# A nanobody against an Aeromonas DUF2314 protein

The starting design was a 124-residue nanobody (VHH), modelled with its CDRs and part of its framework against the strands and loops of a DUF2314 domain-containing protein from Aeromonas.

Target sequence: MKPYKLTNAEEKAAAFPNTFKLPDAEARASLGPGIYAKLGFEPCIENCPTERMWVLVLNRLEGQPYLYEGILKNDPEFFPPEMLSCYDVVHFSPEHILDILRP

Starting design: EVQLVESGGGVVQPGGSLRLSCAASGFTLSGRAIYWYRQAAGIERELIASIFKGDKKLYVDSVKGRFTISRDNSENTMYLQMNSLRAEDTGLYYCTADKGLKLGEFYGDEDDYWGQGTLVTVSS

Backbone model:
């Protein structure tokens, strides 16, 4: 049971094509360990804003429903530490990726 | 004055073992997230092992069961024990540690501490 859901970045880009741009679908599907992915964390708490935070990719997953396993690399501003903290494990897929940073 | 210095690299036969060390000076490793990366020629650096909060250790699948990351806080040093080495493990190995700063709208790798690397060659 998660305290958040992830923004569907593909749906957002489709809804706002003139103002929102994603990395290429191929780039989003081919992340490897040590690459950062920016995700939108939508709290399951009324009146809390979405936070866009970076996740450090660790593994690709063979199982469903997510393609990637990573580690949150920001301290959330709007989540209590018991709900979501820096270094928590995050599972996600290419449709959730807002941006990519290759260090 | 902040430094991370890797050592312990060398030439080893397939199936062999090596232990890499990474000594920190100018700051304390205790309580920080720490990582090992490697880079083969012509390939982007890849994360291979990490220690996080509560001393949780995470490994990429390609090294699980073969590599062990550890930390000795009294020596301010982190280690990577590499067993059952394979040719594809050849590369330059870097240690890193978080500065503890948030990764915001700017690039986060500018805020991490990095070493210079130590070369591991696995060949017969």
């Amino acid at each position: 049971m998660k305290p958040y859901k992830l923004t569907n970045a593909e749906e957002k880009a489709a809804a706002f094509p003139n103002t929102f741009k994603l990395p290429d679908a191929e780039a989003r599907a081919s992340l490897g360990p040590g690459i950062y992915a920016k995700l939108g964390f939508e709290p399951c708490i009324e009146n809390c804003p979405t936070e866009r935070m970076w996740v450090l990719v660790l593994n690709r997953l063979e199982g469903q429903p997510y393609l990637y396993e990573g580690i949150l690399k920001n301290d959330p501003e709007f989540f209590p530490p018991e709900m979501l903290s820096c270094y928590d494990v995050v599972h996600f897929s290419p449709e959730h990726i807002l941006d990519i940073l290759r260090p | 004055e902040v430094q991370l210095v890797e050592s312990g690299g060398g030439v080893v036969q397939p199936g062999g073992s090596l232990r890499l060390s990474c000594a920190a000076s100018g700051f304390t490793l205790s309580g920080r997230a720490i990582y090992w990366y490697r880079q083969a020629a012509g390939i982007e650096r890849e994360l291979i092992a990490s220690i996080f909060k509560g001393d949780k250790k995470l490994y990429v699948d390609s090294v699980k069961g073969r590599f062990t990351i550890s930390r000795d806080n009294s020596e301010n040093t982190m280690y990577l024990q590499m067993n059952s080495l394979r040719a594809e493990d050849t590369g330059l190995y870097y240690c890193t540690a978080d500065k503890g700063l948030k990764l915001g709208e700017f690039y986060g790798d500018e805020d991490d501490y990095w070493g210079q690397g130590t070369l591991v060659t696995v060949s017969s």

Numbering is sequential along each chain and follows no antibody scheme. All structures, and all judgments of whether binding rose, fell or held, were computed rather than measured.

In the starting model, binder Y35 and D98 met target K73, while binder A33, F52 and D98 gathered around target Y87. Binder L58 lay against target L58 and I71. From the framework, L47 and V60 covered target P33, Y37 touched target G34, and E44 paired with target R102. Each round mutated the running best, initially this design.

## CDR1 against target K73 and Y87

Round 1 combined Y35A/L103M. Binder Y35 had rested on target L56 and hydrogen-bonded to K73, while L103 in CDR3 only grazed target N74. After Y35A/L103M, the predicted affinity was lower, and the start was retained. The variant could not be placed reliably on the target. Losing the tyrosine's ring and hydroxyl seems the likelier cause, although the mutations were not separated.

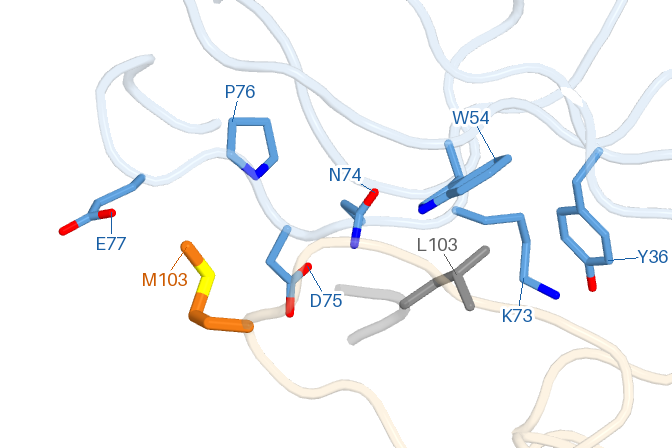
L103M, overlaid on the earlier pose near target Y36, W54, K73, N74, D75, P76 and E77, with the old side chain gray, the new orange and target residues blue. Only one of the repeated predictions is pictured each time, with dashes for its possible hydrogen bonds; a bond that most other predictions lack is treated as absent in the text.

Round 2 tried Y35F/L58I, removing the hydroxyl that reached target K73 and reshaping the CDR2 leucine that lay against target L58 and I71. In the presence of this pair, modelled binding appeared diminished, and it was dropped. No dependable pose emerged. Both mutations are conservative, which suggests that the hydrogen bond, the leucine's shape or both mattered.

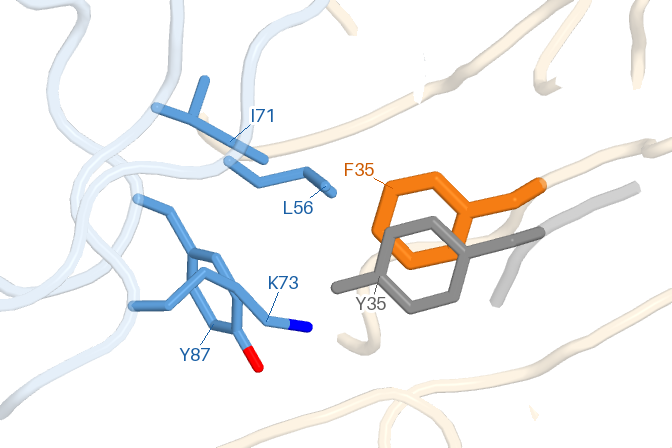
Y35F with target L56, I71, K73 and Y87.

Round 3 made A33V, enlarging the methyl group that sat against target Y87. For this binder, A33V was predicted to hinder binding and was not kept. The variant's placement was uncertain, but a branched side chain may have needed more room than the target's ring allowed.

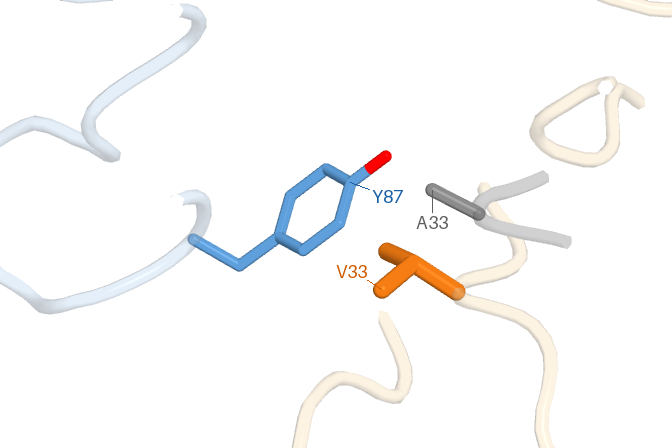
A33V beside target Y87.

Round 4 paired A33G/Y35I, taking the methyl away from target Y87 and replacing the tyrosine that met target L56 and K73. Put simply, the binder was expected to stick less tightly, so the start stayed in place. The model offered no trustworthy arrangement. Glycine adds flexibility and isoleucine's side chain cannot hydrogen-bond, so either could have contributed.

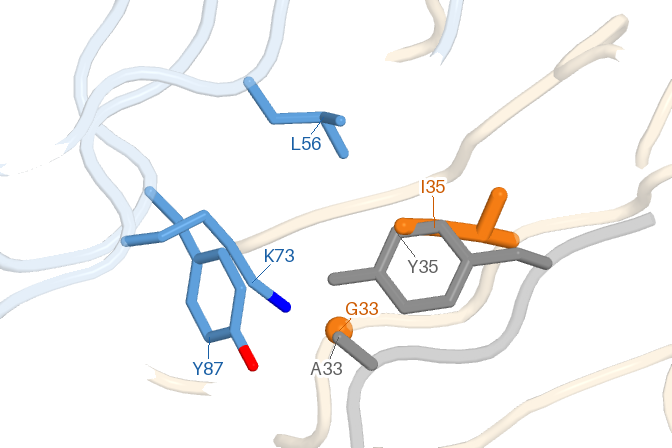
A33G/Y35I with target L56, K73 and Y87.

Round 5 put a bulky indole in place of the methyl facing target Y87, through A33W. Against the target, this variant was computed to perform worse than the running best and was set aside. It too lacked a well-defined pose. Together with valine, the result suggests a space suited to a small residue.

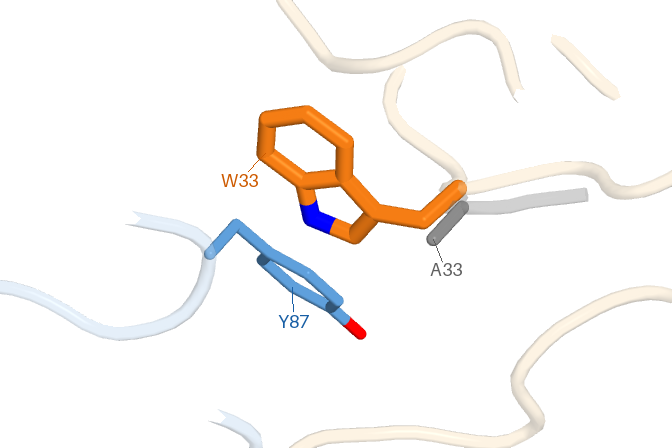
A33W beside target Y87.

## The CDR3 and CDR2 margins

Round 6 tested D112Q in CDR3, where the aspartate had only brushed target Y36 and K73. As for D112Q, the binder ended up binding far better in the prediction and became the running best. Glutamine made the same glancing contacts, and binder Y37 lost its contact with target G34. These changes do not explain the gain. One possibility is that a neutral amide eased repulsion within the acidic stretch of CDR3.

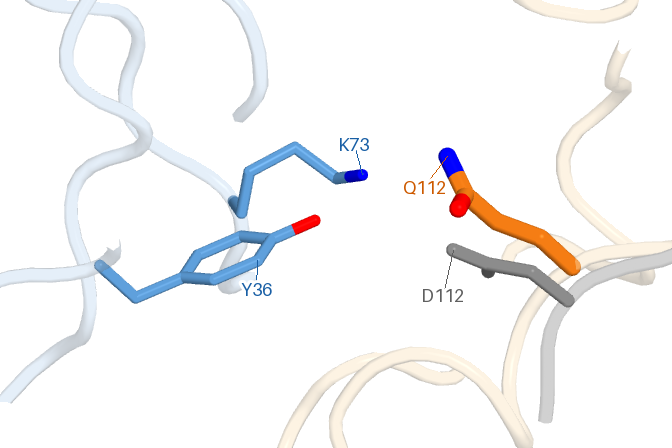
D112Q with target Y36 and K73.

Round 7 added G54D at a CDR2 glycine that had no persistent contact with the target. After G54D, the predicted affinity was much higher, making G54D/D112Q the running best. The aspartate found no lasting partner on the target either. It may have restricted the loop's shape or acted electrostatically at a distance, but the contacts gave no answer.

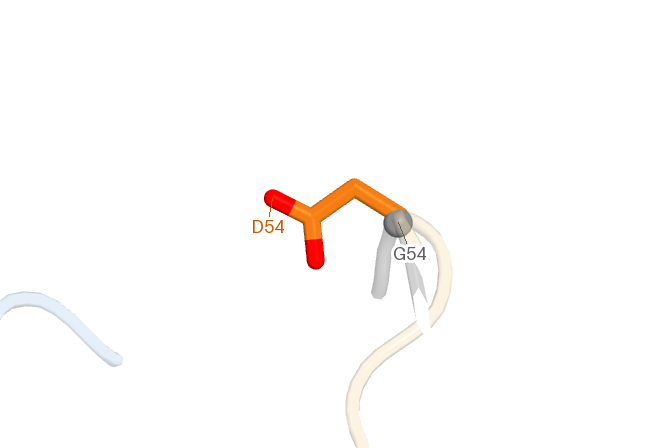
G54D, with no target residue near enough to draw.

## The hydrophobic patch at target I71 and the CDR3 loop

Round 8 made L58Y at the binder leucine that by then nestled against target L58, I71 and V89. With tyrosine present, computed binding appeared diminished, and leucine stayed. Of those partners, tyrosine kept only target L58. Binder Y37 and L47 gained contact with target G34, and binder F52 with target L58. However, binder L47 left target L56 and L58, and binder Y59 lost its backbone hydrogen bond to target N59. The larger ring probably fitted the aliphatic patch poorly and shifted its neighbours.

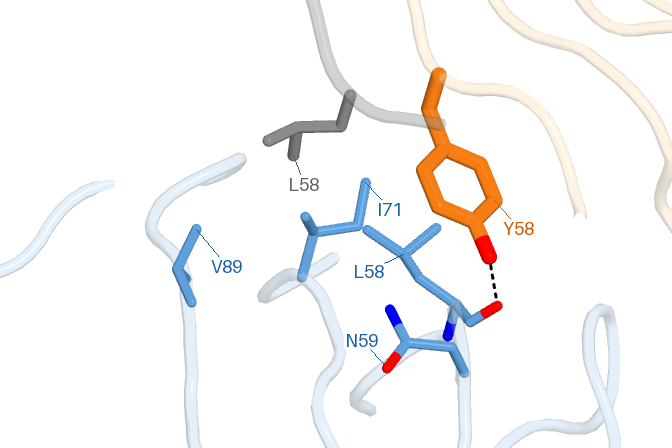
Binder L58Y with target L58, N59, I71 and V89.

Round 9 tried Y107F, removing the hydroxyl from a CDR3 tyrosine that skimmed target K73. For this binder, the mutation was predicted to be binding-neutral and was not carried forward. Phenylalanine made only a faint contact with target L101, so the hydroxyl apparently contributed little.

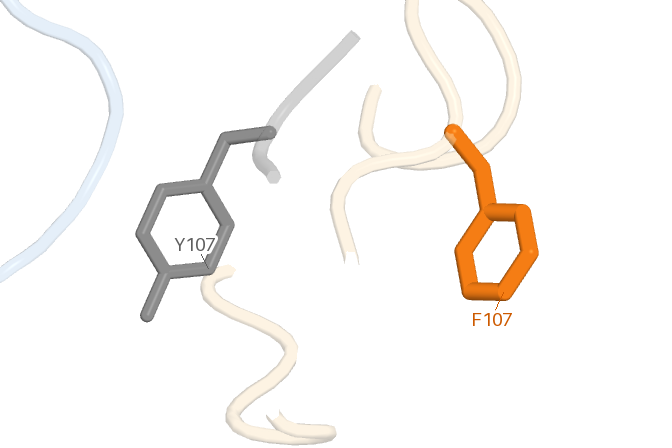
Y107F, with the old binder overlaid on the new pose and no target residue close enough to draw.

Round 10 combined Y35V/L58V. Binder Y35 had hydrogen-bonded to target K73, and binder L58 had covered target L58, I71 and V89. In short, the pair made the modelled binder stick far less tightly and was discarded. No reliable complex was obtained. Valine lacks tyrosine's hydroxyl and leucine's reach, so both sites may have suffered.

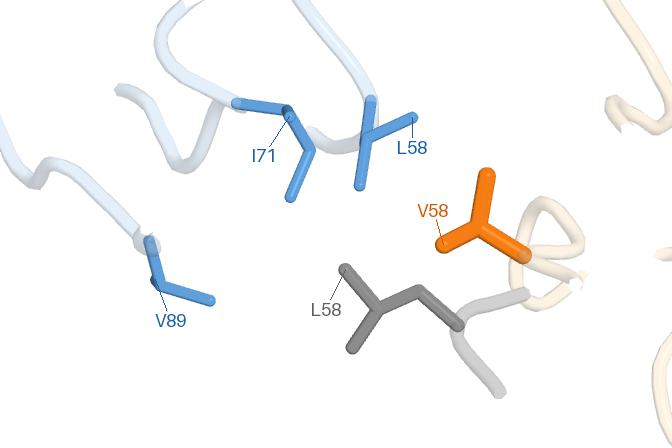
Binder L58V with target L58, I71 and V89.

Round 11 introduced G108K at a CDR3 glycine in slight contact with target Y36. Against the target, the variant was predicted to perform on par with the running best, which was retained. Lysine found no consistent partner. Binder D111 gained a salt bridge to target K73 while binder D109 came away from target P103, changes that may have offset each other.

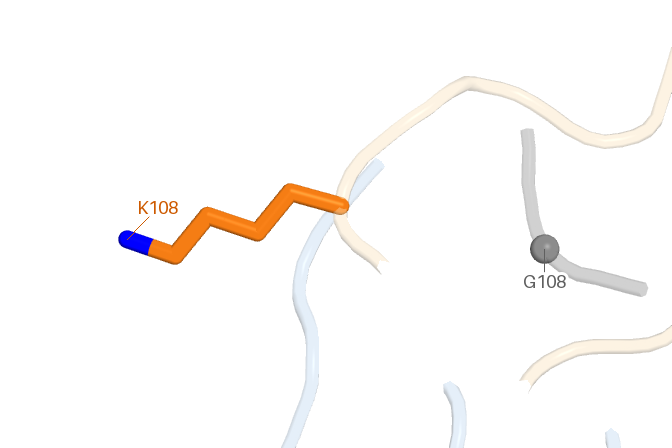
G108K, with the old binder overlaid on the new pose and no target residue within drawing range.

Round 12 made L101W, replacing a CDR3 leucine that leaned on target Y87. With L101W, the binder ended up binding about as well as before in the model, and leucine was kept. Tryptophan had no sustained contact with the target, which suggests that the leucine's contact was dispensable.

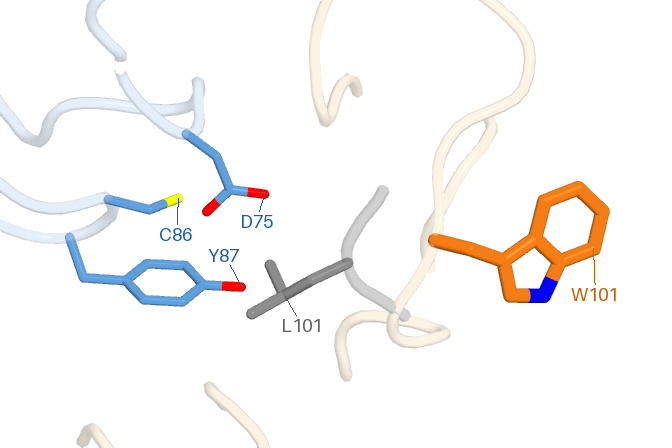
Binder L101W with target D75, C86 and Y87.

## CDR2 and CDR3 around target Y87, K73 and N59

Round 13 paired F52H/Y107V. Binder F52 had spanned target I71 and Y87, while Y107 lightly touched target K73. After these mutations, the computed affinity was much lower, and neither was kept. Histidine retained both partners, and valine settled against target Y36, W54 and L101. Binder K53 also gained a salt bridge to target D88, and binder G104 a backbone hydrogen bond to target N74. The added contacts do not account for the loss. Burying a polar histidine on a hydrophobic surface may have been costly, though valine could share the responsibility.

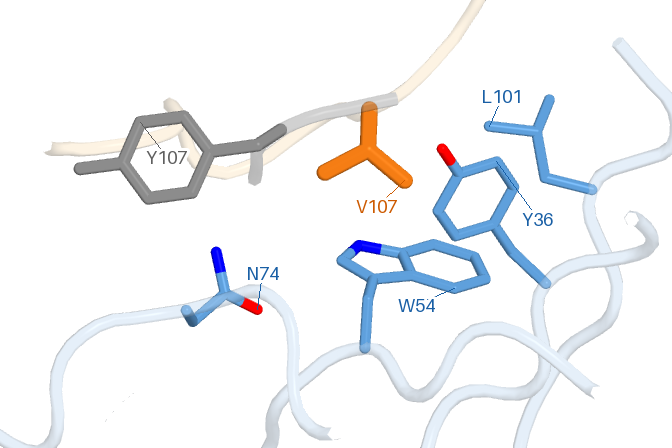
Y107V with target Y36, W54, N74 and L101, the old binder overlaid on the new pose.

Round 14 changed the phenylalanine on target I71 and Y87 by itself, with F52M. In the presence of methionine, predicted binding appeared essentially unaffected, and the running best stood. Methionine reached the same residues, and binder K53 came to rest on target Y87. The site seemed to need hydrophobic bulk without requiring an aromatic ring.

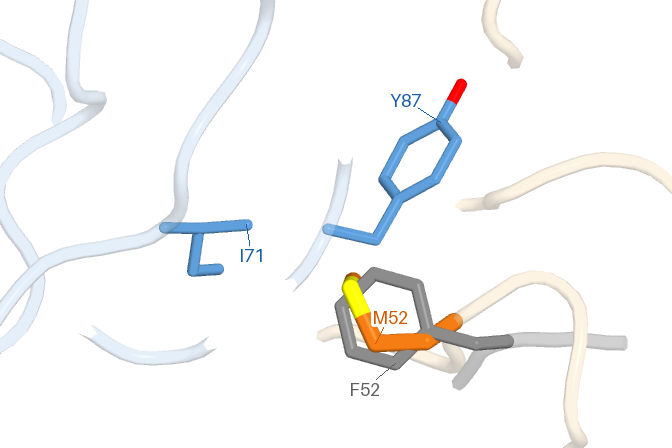
F52M with target I71 and Y87.

Round 15 tested D98Y at the CDR3 aspartate that formed a salt bridge with target K73 and a hydrogen bond with target Y87. For this binder, D98Y was predicted to hinder binding severely and was rejected. The variant could not be positioned with confidence. Tyrosine removed the charge that complemented the lysine and probably crowded the site as well.

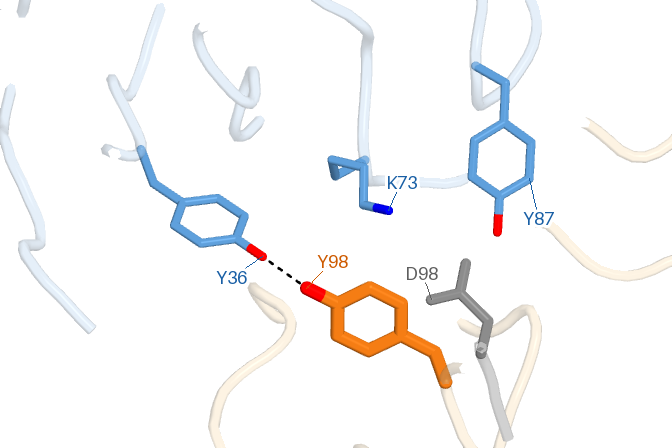
D98Y with target Y36, K73 and Y87.

Round 16 made Y59G in CDR2, where the binder's backbone hydrogen-bonded to target N59. Put simply, the binder was expected to stick much less tightly, so tyrosine stayed. The backbone bond survived, leaving the loss unexplained by contacts. Glycine tends to destabilize strands, and the ring may have supported the nanobody's own fold.

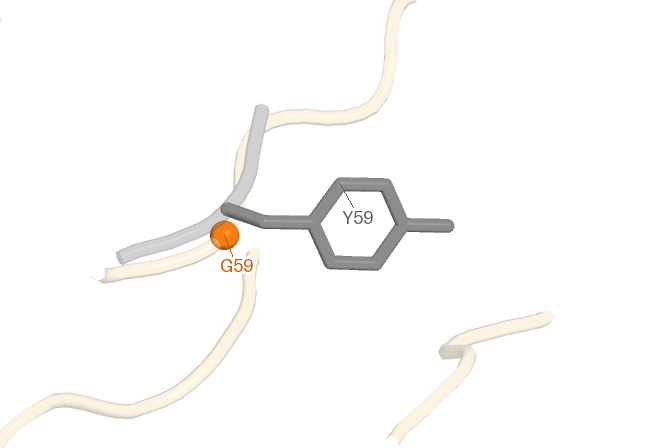
Y59G, with no target residue close enough to show.

Round 17 combined F52I/Y107R, replacing the phenylalanine on target I71 and Y87 and the tyrosine that grazed target K73. Against the target, this variant was computed to perform better than the running best and took its place. Isoleucine kept both contacts, while arginine only brushed target L101. Binder K53 gained contact with target Y87 and a salt bridge to target D88. A compact hydrophobic residue may have let the lysine approach, but that bridge also appeared with F52H/Y107V and cannot alone explain the gain. Neither mutation was tested separately.

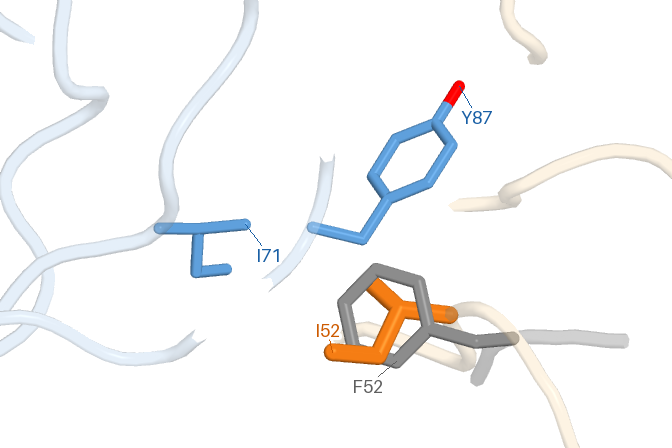
F52I with target I71 and Y87.

Round 18 tried D98N/R107G on that design. Binder D98 had engaged target K73 and Y87, and R107 had marginal contact with target L101. As for this pair, the binder ended up binding far worse in the prediction, and both mutations were dropped. Asparagine kept the hydrogen bond to target Y87 but lost the salt bridge, and glycine had no regular partner. Binder Y35 also parted from target L56, binder K53 from target D88, and binder D109 lost a hydrogen bond to target Y36. Read alongside D98Y, this points to a need for negative charge at position 98, although glycine may also have loosened CDR3.

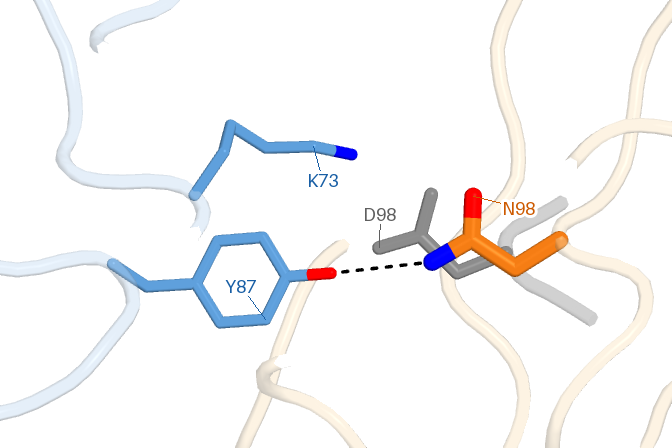
D98N with target K73 and Y87.

## The whole interface

The best design overall came from round 17 and carried F52I/G54D/Y107R/D112Q. It was predicted to bind far better than the start, with a confidently modelled interface.

Final design: EVQLVESGGGVVQPGGSLRLSCAASGFTLSGRAIYWYRQAAGIERELIASIIKDDKKLYVDSVKGRFTISRDNSENTMYLQMNSLRAEDTGLYYCTADKGLKLGEFRGDEDQYWGQGTLVTVSS

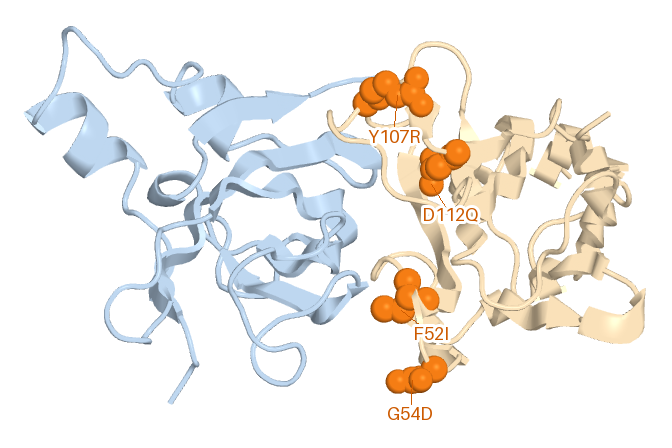
The final complex, with the target pale blue, the binder pale orange and side chains that differ from the start as orange spheres.

The predictions favor a binder organized around target K73 and Y87: aspartate at binder position 98 to engage both, tyrosine at 35 to hydrogen-bond to the lysine and cover target L56, and a small alanine at 33. Around target I71, they favor leucine at binder 58 and a nonpolar residue at 52, with isoleucine alongside R107 the best combination tried. In the final model, binder L47 and V60 covered target P33 and L58, binder F106 lay against target Y36, W54, K73 and L101, and binder E44 and K53 paired with target R102 and D88, respectively, though none of these was varied.

Away from the close contacts, the predictions favor glutamine at binder 112, aspartate at 54 and tyrosine at 59, while 101 and 108 tolerated the substitutions tried. They argue against enlarging binder 33, removing the charge at 98, placing tyrosine at 58 or putting glycine at 59. On the evidence of paired mutations only, they also disfavor replacing binder Y35, β-branched residues at 58 and histidine at 52.